# Side-chain replacements in a three-dimensional contact surface: a minibinder against FliS

The target is the flagellar protein FliS. All structures and all changes in binding described here are computed; nothing has been measured.

Target sequence (FliS): MQNYTTLNNRRPNMNPYLVKDILEATQQQLVIKLYDLAIVSCKKHELRKTNNAIQALIDALNFEEENASQIATGLFKLYKYCQDQMRNSNYPIVVRILSELRESWVSVFNNN

Starting design (minibinder): MIEELFDALDEFEIEDAAEFKAFIEEELEDYDDDDDPSDLFIFLFKLFTKFRRYYRKNRDEGGEKFLRKLQALLMRYADEAMR

In silico complex, binder last:
């Protein structure tokens, strides 16, 4: 499993969800809400909704930003793993991964 | 929702409006306006993501207006989805 601590220990702009425009703060809040939705739906064993929410997190990854592309690739693999675990009914591991990622993002967003 | 989004794309003169209308129709094929707010939130998040990438390439007043409309819808359905 990937080391989640690399999300916070790199240079500024290592955030693959960061988009510098008029809606930057809104994006951060929406990512957190999307994690919350995925976690809740996973606890309810709702495969379709959980994997759709995770897919939205995947779709939002910015691979074009050079400083963030390595983290984005790691997150992509981890999200795909979570989607596969949902298909195997392994809900607790998905809840754990998404919860730890959510806490990491909350920490990152609050320092900005 | 579909008609409101289509009207906004036309009103704000979004250059590639047809592409976004096709995306909206495809993504909402399985959704209902009276359906689960969480499904609508996920759809709006995907649309927001796609449109922001477009807007970054061609920043203009019409695109900003459409993003602000999407922002308002997203915040509304985020609150409803977590009930």
């Amino acid at each position: 499993m990937q080391n989640y601590t690399t999300l916070n220990n790199r240079r500024p702009n290592m955030n693959p969800y960061l988009v510098k425009d008029i809606l930057e703060a809104t994006q951060q809040q929406l990512v957190i809400k999307l994690y919350d939705l995925a976690i809740v739906s996973c606890k309810k064993h709702e495969l379709r909704k959980t994997n759709n929410a995770i897919q939205a997190l995947i779709d939002a990854l910015n691979f074009e930003e050079e400083n963030a592309s390595q983290i984005a690739t790691g997150l992509f693999k981890l999200y795909k793993y979570c989607q596969d675990q949902m298909r195997n009914s392994n809900y607790p591991i998905v809840v754990r991964i998404l919860s730890e990622l959510r806490e990491s993002w909350v920490s990152v967003f609050n320092n900005n | 929702m579909i008609e409101e989004l289509f009207d906004a794309l036309d009103e704000f003169e979004i250059e590639d409006a047809a592409e976004f209308k096709a995306f909206i129709e495809e993504e909402l094929e399985d959704y209902d306006d009276d359906d689960d707010p969480s499904d609508l939130f996920i759809f709006l998040f995907k649309l927001f993501t796609k449109f922001r990438r477009y807007y970054r390439k061609n920043r203009d007043e019409g695109g900003e207006k459409f993003l602000r409309k999407l922002q308002a819808l997203l915040m509304r359905y985020a609150d409803e989805a977590m009930r």

## Helices 3 and 4 over Leu30, Lys33 and Leu37

The starting design is the first incumbent. The Met75Gln mutant is expected to bind about as well as it does, so the incumbent stays. Met75, on binder helix 4, only grazes the target's Thr26, Gln29, Leu30 and Lys33; Gln75 grazes Gln29 alone. A plausible reason is that so light a contact leaves little to lose when the side chain turns polar.

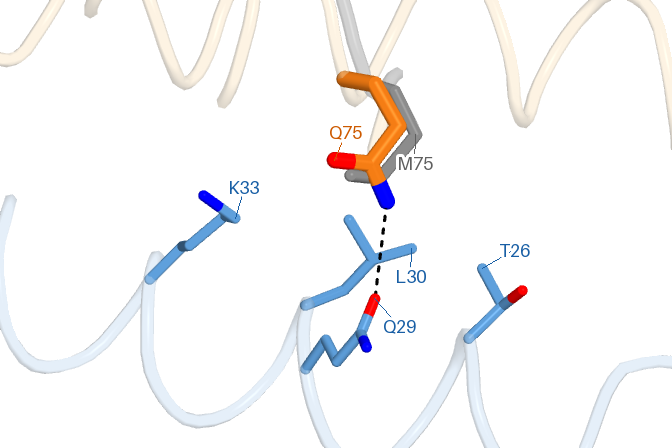
Met75Gln near the target's Thr26, Gln29, Leu30 and Lys33, with the old side chain in gray, the new one in orange and target residues in blue. Dashes in these pictures mark polar contacts in a single prediction; some don't hold up in repeat predictions, and the text doesn't count them.

Asp39Tyr+Phe41Leu+Met75Phe+Ala78Val is expected to be a far weaker binder than the incumbent, which is kept. In the incumbent, Asp39 forms a salt bridge with the target's Arg48, Phe41 rests against Leu30 and Leu34, and Ala78 lies on Lys33. The mutant has no reliably modelled placement, so its new contacts cannot be read. Losing the acid opposite Arg48 may contribute, but the four replacements are not separated.

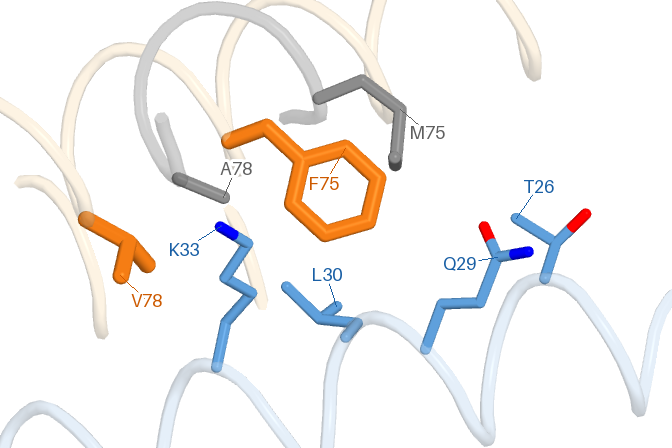
Met75Phe and Ala78Val near the target's Thr26, Gln29, Leu30 and Lys33.

The next mutant, Phe41Val+Ile42Gln+Leu74Val+Ala81Phe, is also expected to be a far weaker binder, and the incumbent remains. Phe41 and Leu74 both contact the target's Leu30, Phe41 also meets Leu34, and Ile42 sits against Leu37, Asn52 and Ala53; Ala81 merely grazes Leu37. Again the model settles on no dependable pose. Smaller or more polar side chains probably suit this largely nonpolar patch less well, though no single replacement can be blamed.

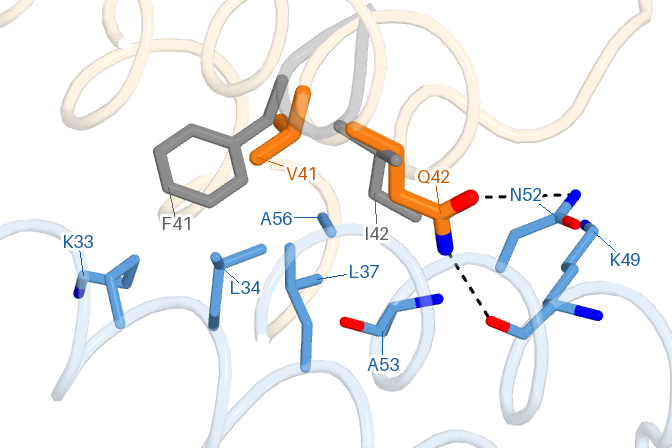
Phe41Val and Ile42Gln near the target's Leu34, Leu37, Asn52 and Ala53.

## The start of helix 3, beside Leu37 and Lys49

Ser38Asn is expected to be a weaker binder, so Ser38 stays. Serine touches the target's Leu37 and Lys49 and hydrogen-bonds to Lys49. Asparagine keeps only the Leu37 contact, and elsewhere the binder's Met82 no longer reaches Leu37. The lost hydrogen bond to Lys49 is a likely part of the cost.

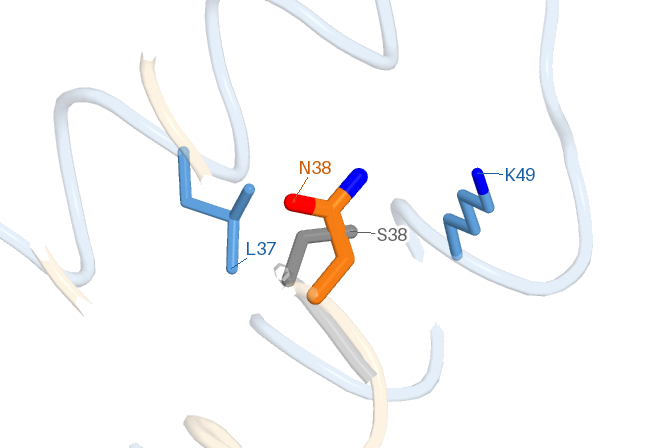
Ser38Asn beside the target's Leu37 and Lys49.

With Asp39Phe+Ile42Val+Ala78Val+Met82Phe, the mutant is expected to be a far weaker binder than the unchanged incumbent. These replacements touch the Asp39 salt bridge to the target's Arg48, the Ile42 contacts with Leu37, Asn52 and Ala53, the Ala78 contact with Lys33, and Met82's packing on Asp36 and Leu37. No trustworthy bound arrangement is modelled. Phenylalanine cannot replace the charge of Asp39, which may matter here, but the shares of the four are unknown.

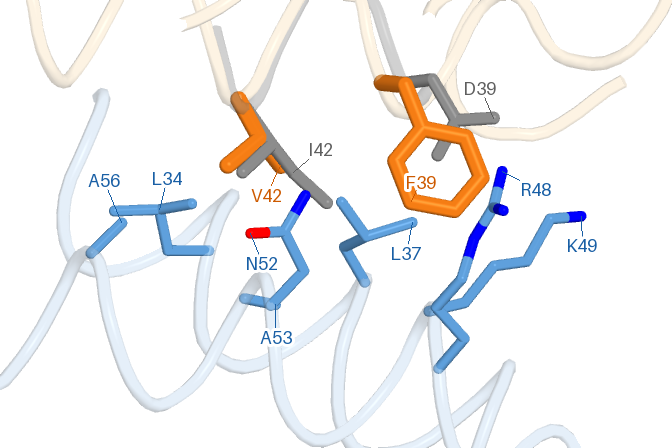
Asp39Phe and Ile42Val near the target's Arg48, Lys49, Asn52 and Ala53.

## The far end of helix 3, toward the 17–23 loop

Arg52Ile is expected to be a weaker binder, and the incumbent keeps its arginine. Arg52 forms a salt bridge with the target's Asp21, hydrogen-bonds to Gln27 and to the backbone of Val19, and lies against Val19, Leu23 and Gln27. Isoleucine retains only a faint touch on Gln27. The simplest inference is that an uncharged side chain cannot replace these polar interactions.

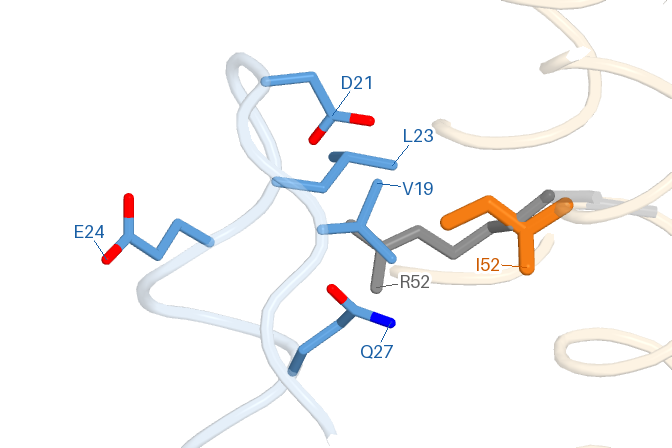
Arg52Ile near the target's Val19, Asp21, Leu23 and Gln27.

Ile42Phe+Arg52His+Arg68Leu+Met82His is expected to be a far weaker binder, leaving the incumbent in place. Arg52 loses its long, charged side chain, and Ile42 and Met82 are replaced where they meet the target's Leu37. Arg68 had only light contact with Ile22 and Leu23. The pose is too uncertain to show what the new residues do. Shortening Arg52 is a possible contributor, not an isolated cause.

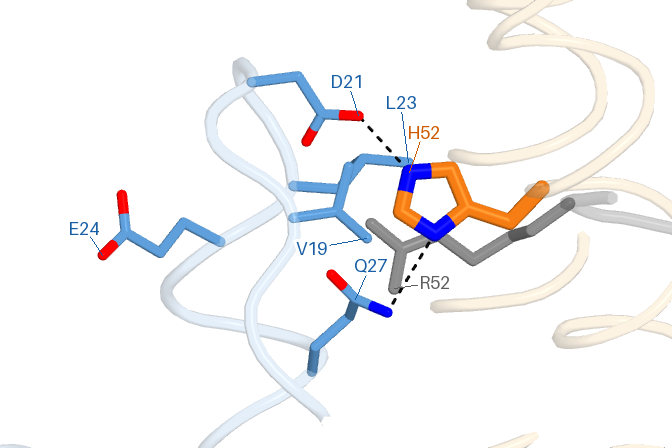
Arg52His near the target's Val19, Asp21, Leu23 and Gln27.

For Arg56Val, binding is expected to be about the same, and the incumbent is retained. Arg56 rests on the target's Val19; valine grazes Val19, Lys20 and Asp21 instead. The binder's Lys46 gains a hydrogen bond to Asn52, while Arg52 loses its contact with Leu23. Since Arg56 makes no charged contact here, its charge is probably not essential in this setting.

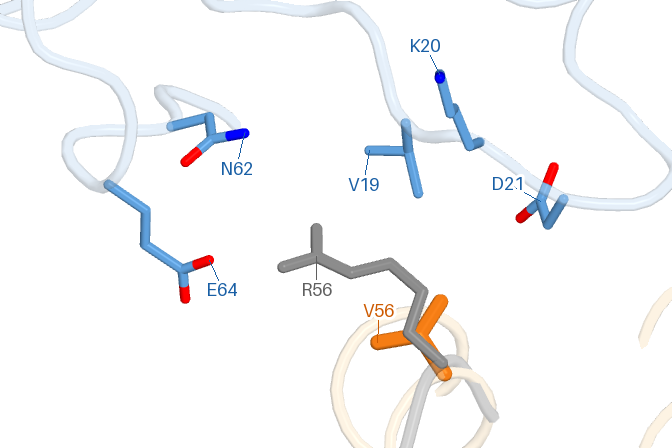
Arg56Val near the target's Val19, Lys20 and Asp21.

The Leu67Ile mutant is expected to match the incumbent, which does not change. On helix 4, Leu67 packs against the target's Leu23, and isoleucine touches it more lightly. Phe48 and Arg52 also lose contacts with Leu23. Leucine and isoleucine have the same size and polarity, which may be why the difference is negligible.

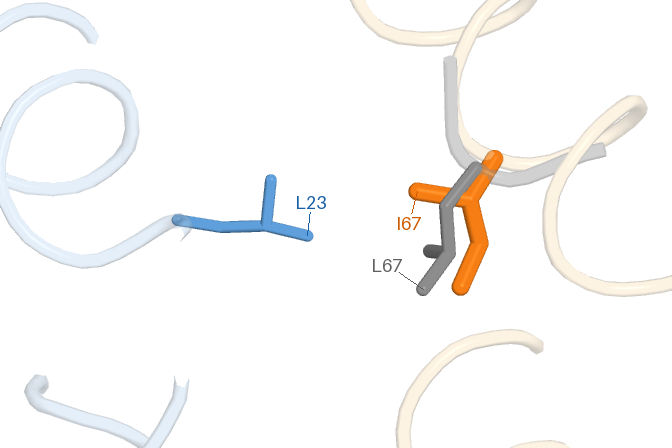
Leu67Ile beside the target's Leu23.

## Position 38, between Leu37 and Lys49

Ser38Phe is expected to be a stronger binder and becomes the incumbent, so Phe38 is carried forward. Serine's hydrogen bond to the target's Lys49 is gone, but phenylalanine contacts Leu37, Ser41 and Lys49. Its larger nonpolar surface probably more than repays the lost bond. Some contacts elsewhere disappear, including Phe41 with Leu30 and Lys46 with Ala56.

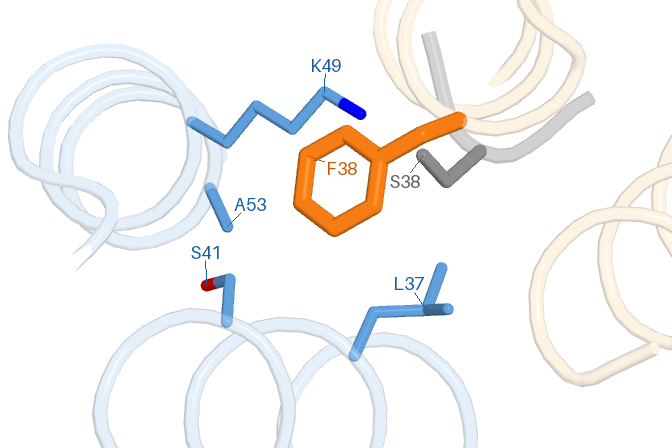
Ser38Phe near the target's Leu37, Ser41, Lys49 and Ala53.

## Position 42 and the helix 4 face

Built on Phe38, Ile42Ser+Arg68Ile+Gln71Arg+Met75Leu is expected to be a far weaker binder than the incumbent, which stands. Ile42 now packs on the target's Ala53; serine only brushes Leu34, Asn52, Ala53 and Ala56. Ile68 loses Arg68's contact with Leu23, whereas Arg71 still packs on Thr26 and adds a hydrogen bond to it, and Leu75 stays on Lys33. Small, polar serine may fill the space near Ala53 poorly, but the contacts do not explain so large a drop.

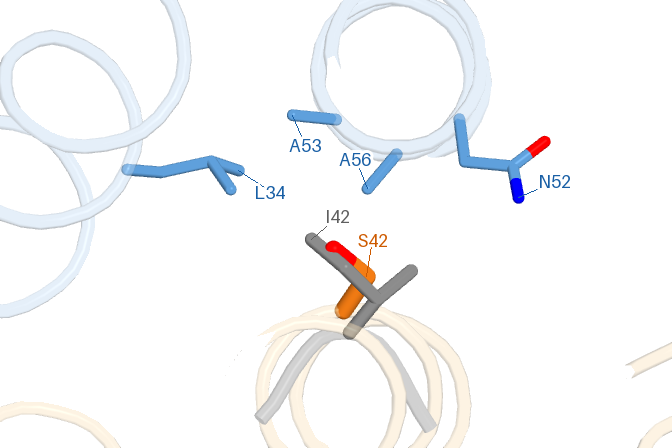
Ile42Ser near the target's Leu34, Asn52, Ala53 and Ala56.

Glu25Arg is expected to leave binding about the same, and the incumbent remains. This residue is on binder helix 2 and has no steady contact with the target before or after the replacement. Its distance from the interface probably explains why even a reversed charge has little effect.

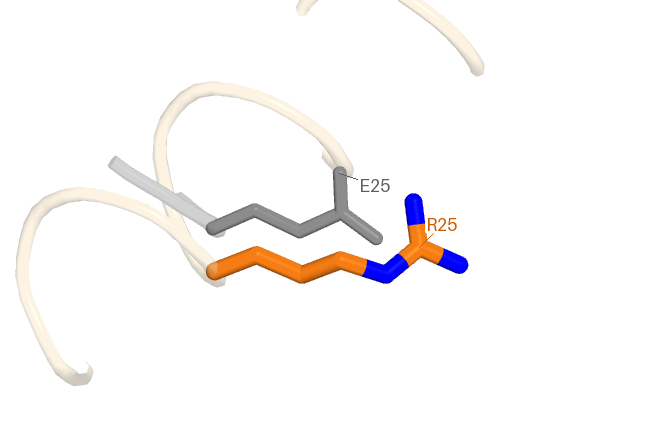
Glu25Arg on binder helix 2, with no target residue close enough to draw.

Asp39Leu+Glu64Arg+Arg68Gln+Asp79Glu is expected to be a far weaker binder; none of it is carried forward. Leu39 loses the salt bridge to the target's Arg48 and only grazes Lys49 and Asn52. Glu79 keeps its acid but not the salt bridge that Asp79 makes with Lys33. Gln68 loses contact with Leu23, while Arg64 still rests on Ile22. Two missing salt bridges are a reasonable partial explanation, though the replacements came together.

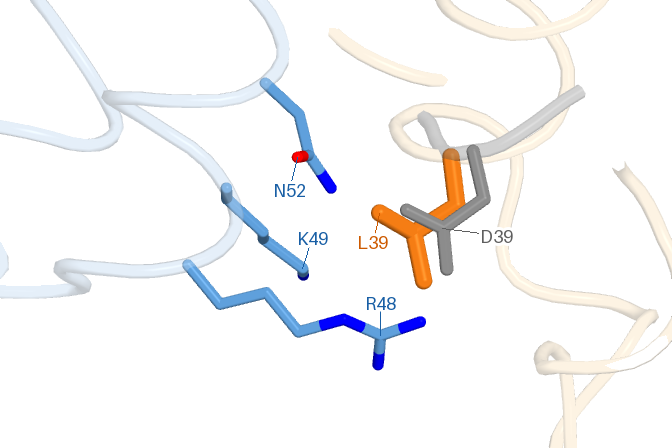
Asp39Leu near the target's Arg48, Lys49 and Asn52.

## The Asp36 loop and the neighboring helix ends

Asp36Glu+Phe38Leu+Ile42Val+Arg59Asn is expected to be a far weaker binder than the incumbent, which persists. Asp36 forms a salt bridge with the target's Lys49, and Phe38 covers Leu37, Ser41 and Lys49. Ile42 packs on Ala53, and Arg59 lightly touches Lys20 and Asp21. The mutant's pose is unreliable. Leucine offers less surface than phenylalanine, which may hurt, but its effect cannot be separated from the others.

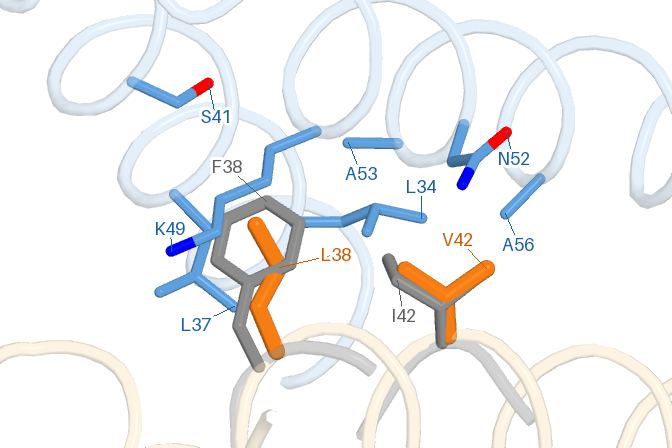
Phe38Leu and Ile42Val near the target's Leu37, Ser41, Lys49 and Ala53.

Phe38Glu, a single replacement, is expected to be a far weaker binder, so Phe38 is retained. Glutamate still touches the target's Leu37 and Lys49 but loses Ser41. An acid near Lys49 might look favorable, yet no salt bridge appears; placing a charge against Leu37 is probably costly. Regained contacts by Phe41 with Leu30 and by Arg52 with Leu23 do not compensate.

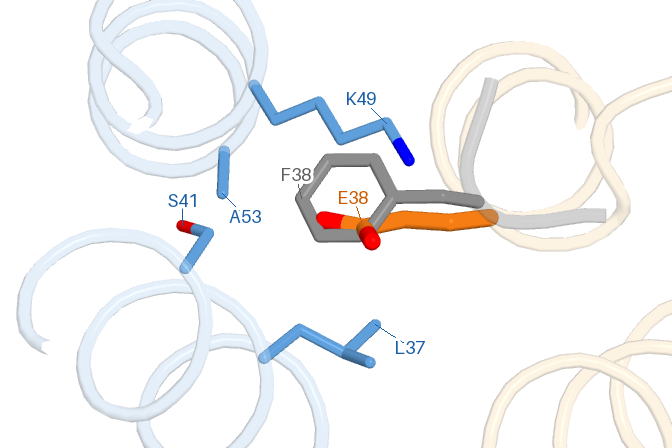
Phe38Glu near the target's Leu37, Ser41, Lys49 and Ala53.

Asp36Glu+Phe38Leu+Ala78Tyr+Ala81Arg is expected to be a far weaker binder, and the incumbent is unchanged. Asp36 and Phe38 are replaced at their Lys49 contacts, while Ala78 on the target's Lys33 and Ala81 near Leu37 both become much larger. No credible pose emerges. Crowding by the bulkier helix 4 residues is possible, but this mutant cannot distinguish it from the other losses.

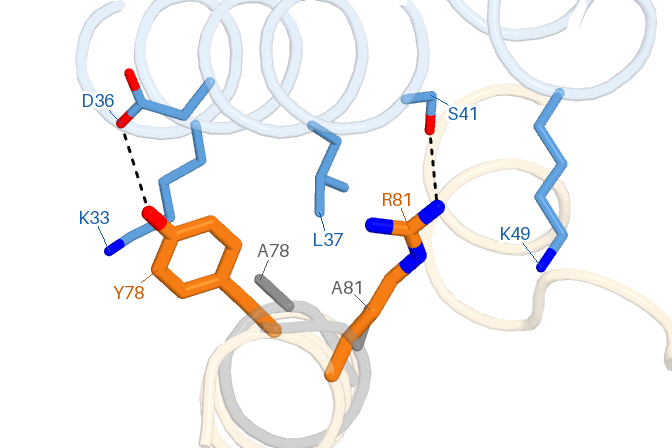
Ala78Tyr and Ala81Arg near the target's Lys33, Asp36 and Leu37.

## Helix 3 and helix 4 around Ile22, Leu23 and Leu30

Phe48Trp is expected to bind about equally well, and the incumbent holds. Phe48 packs on the target's Leu23 and Leu30; tryptophan keeps Leu30 and exchanges Leu23 for Gln27. Another large aromatic ring on Leu30 probably preserves much of the original packing.

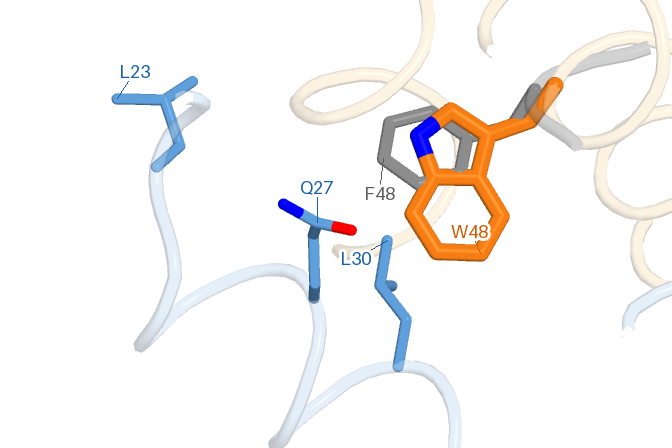
Phe48Trp near the target's Leu23, Gln27 and Leu30.

The outcome for Glu64Phe is likewise expected to be about the same, so Glu64 remains. Glutamate packs on the target's Ile22, whereas phenylalanine reaches Met14, Val19, Ile22 and Leu23. The binder's Tyr55 also gains contacts with Val19 and Leu23. The contacts alone do not explain why this broader nonpolar packing brings no predicted gain.

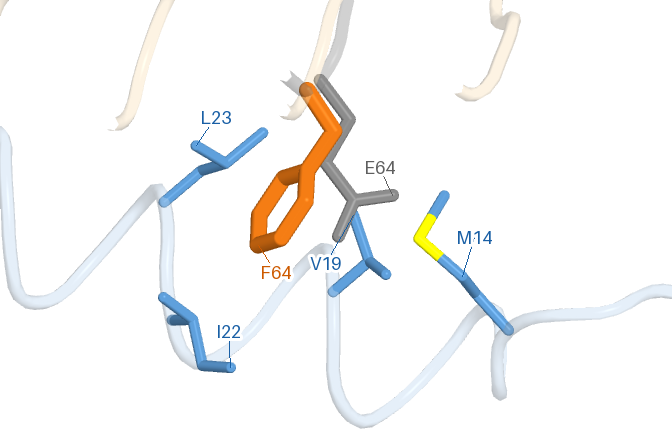
Glu64Phe near the target's Met14, Val19, Ile22 and Leu23.

Ile42Met+Phe48Asn+Leu74Ala+Arg83Met is expected to be a stronger binder and becomes the incumbent, with all four replacements carried forward. Met42 keeps the target's Ala53 and adds Leu34. Asn48 keeps Leu30 and gains a hydrogen bond to Gln27, while Ala74 only grazes Leu30 and Met83 has no steady contact. Arg52, Arg56 and Arg59 all gain contacts with Ile22. The long, nonpolar Met42 may help, but the gain belongs to the set.

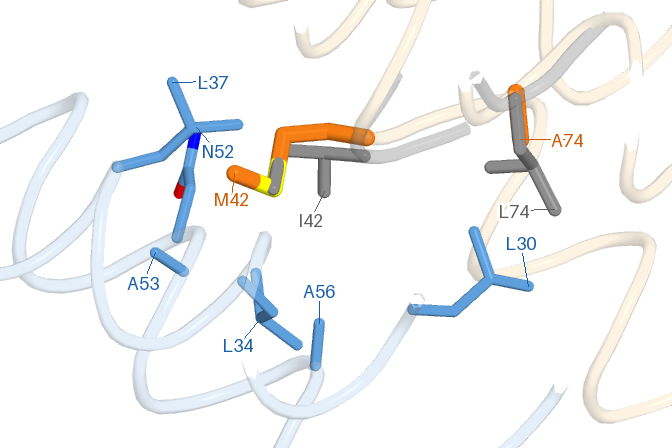
Ile42Met and Leu74Ala near the target's Leu30, Leu34 and Ala53.

## The final design

The last incumbent is the best design overall. It carries Ser38Phe+Ile42Met+Phe48Asn+Leu74Ala+Arg83Met and is expected to be a far stronger binder than the starting design.

Final design (minibinder): MIEELFDALDEFEIEDAAEFKAFIEEELEDYDDDDDPFDLFMFLFKLNTKFRRYYRKNRDEGGEKFLRKLQALAMRYADEAMM

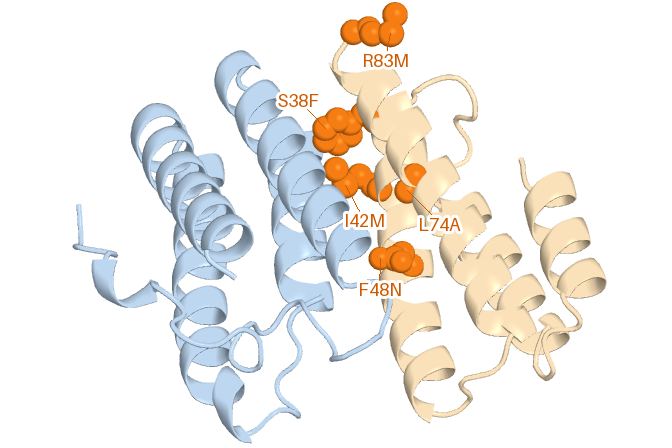
The whole final complex, with FliS in pale blue, the binder in pale orange and the side chains that differ from the start as orange spheres.

## What FliS asks of a binder

The predictions favor a nonpolar helix 3 face framed by charged residues. Position 38 has the clearest evidence: phenylalanine over the target's Leu37, Ser41 and Lys49 is preferred to serine, while asparagine and especially glutamate are best avoided. Leucine there appears only in failing combinations. Phe41, Met42 and Phe45 cover the region from Leu30 to Ala60; Phe45 was never replaced, and the value of Met42 is not isolated.

Arginine is favored at position 52, since isoleucine alone weakens predicted binding. In the final model it reaches Ile22 and Gln27 rather than pairing with Asp21. Asp36, Asp39 and Asp79 face Lys49, Arg48 and Lys33, respectively. Keeping these aspartates is prudent, although their replacements were tested only in combinations. Arg53, hydrogen-bonded to the backbone of Asp59 and Leu61, is untested.

Positions 25, 56, 64 and 67 tolerate the single replacements tried, as does position 75 with glutamine. Position 48 accepts tryptophan, and asparagine within the final set. On helix 4, small Ala78 and flexible Met82 are sensible defaults, but the evidence against larger or different residues there remains tied to combined replacements.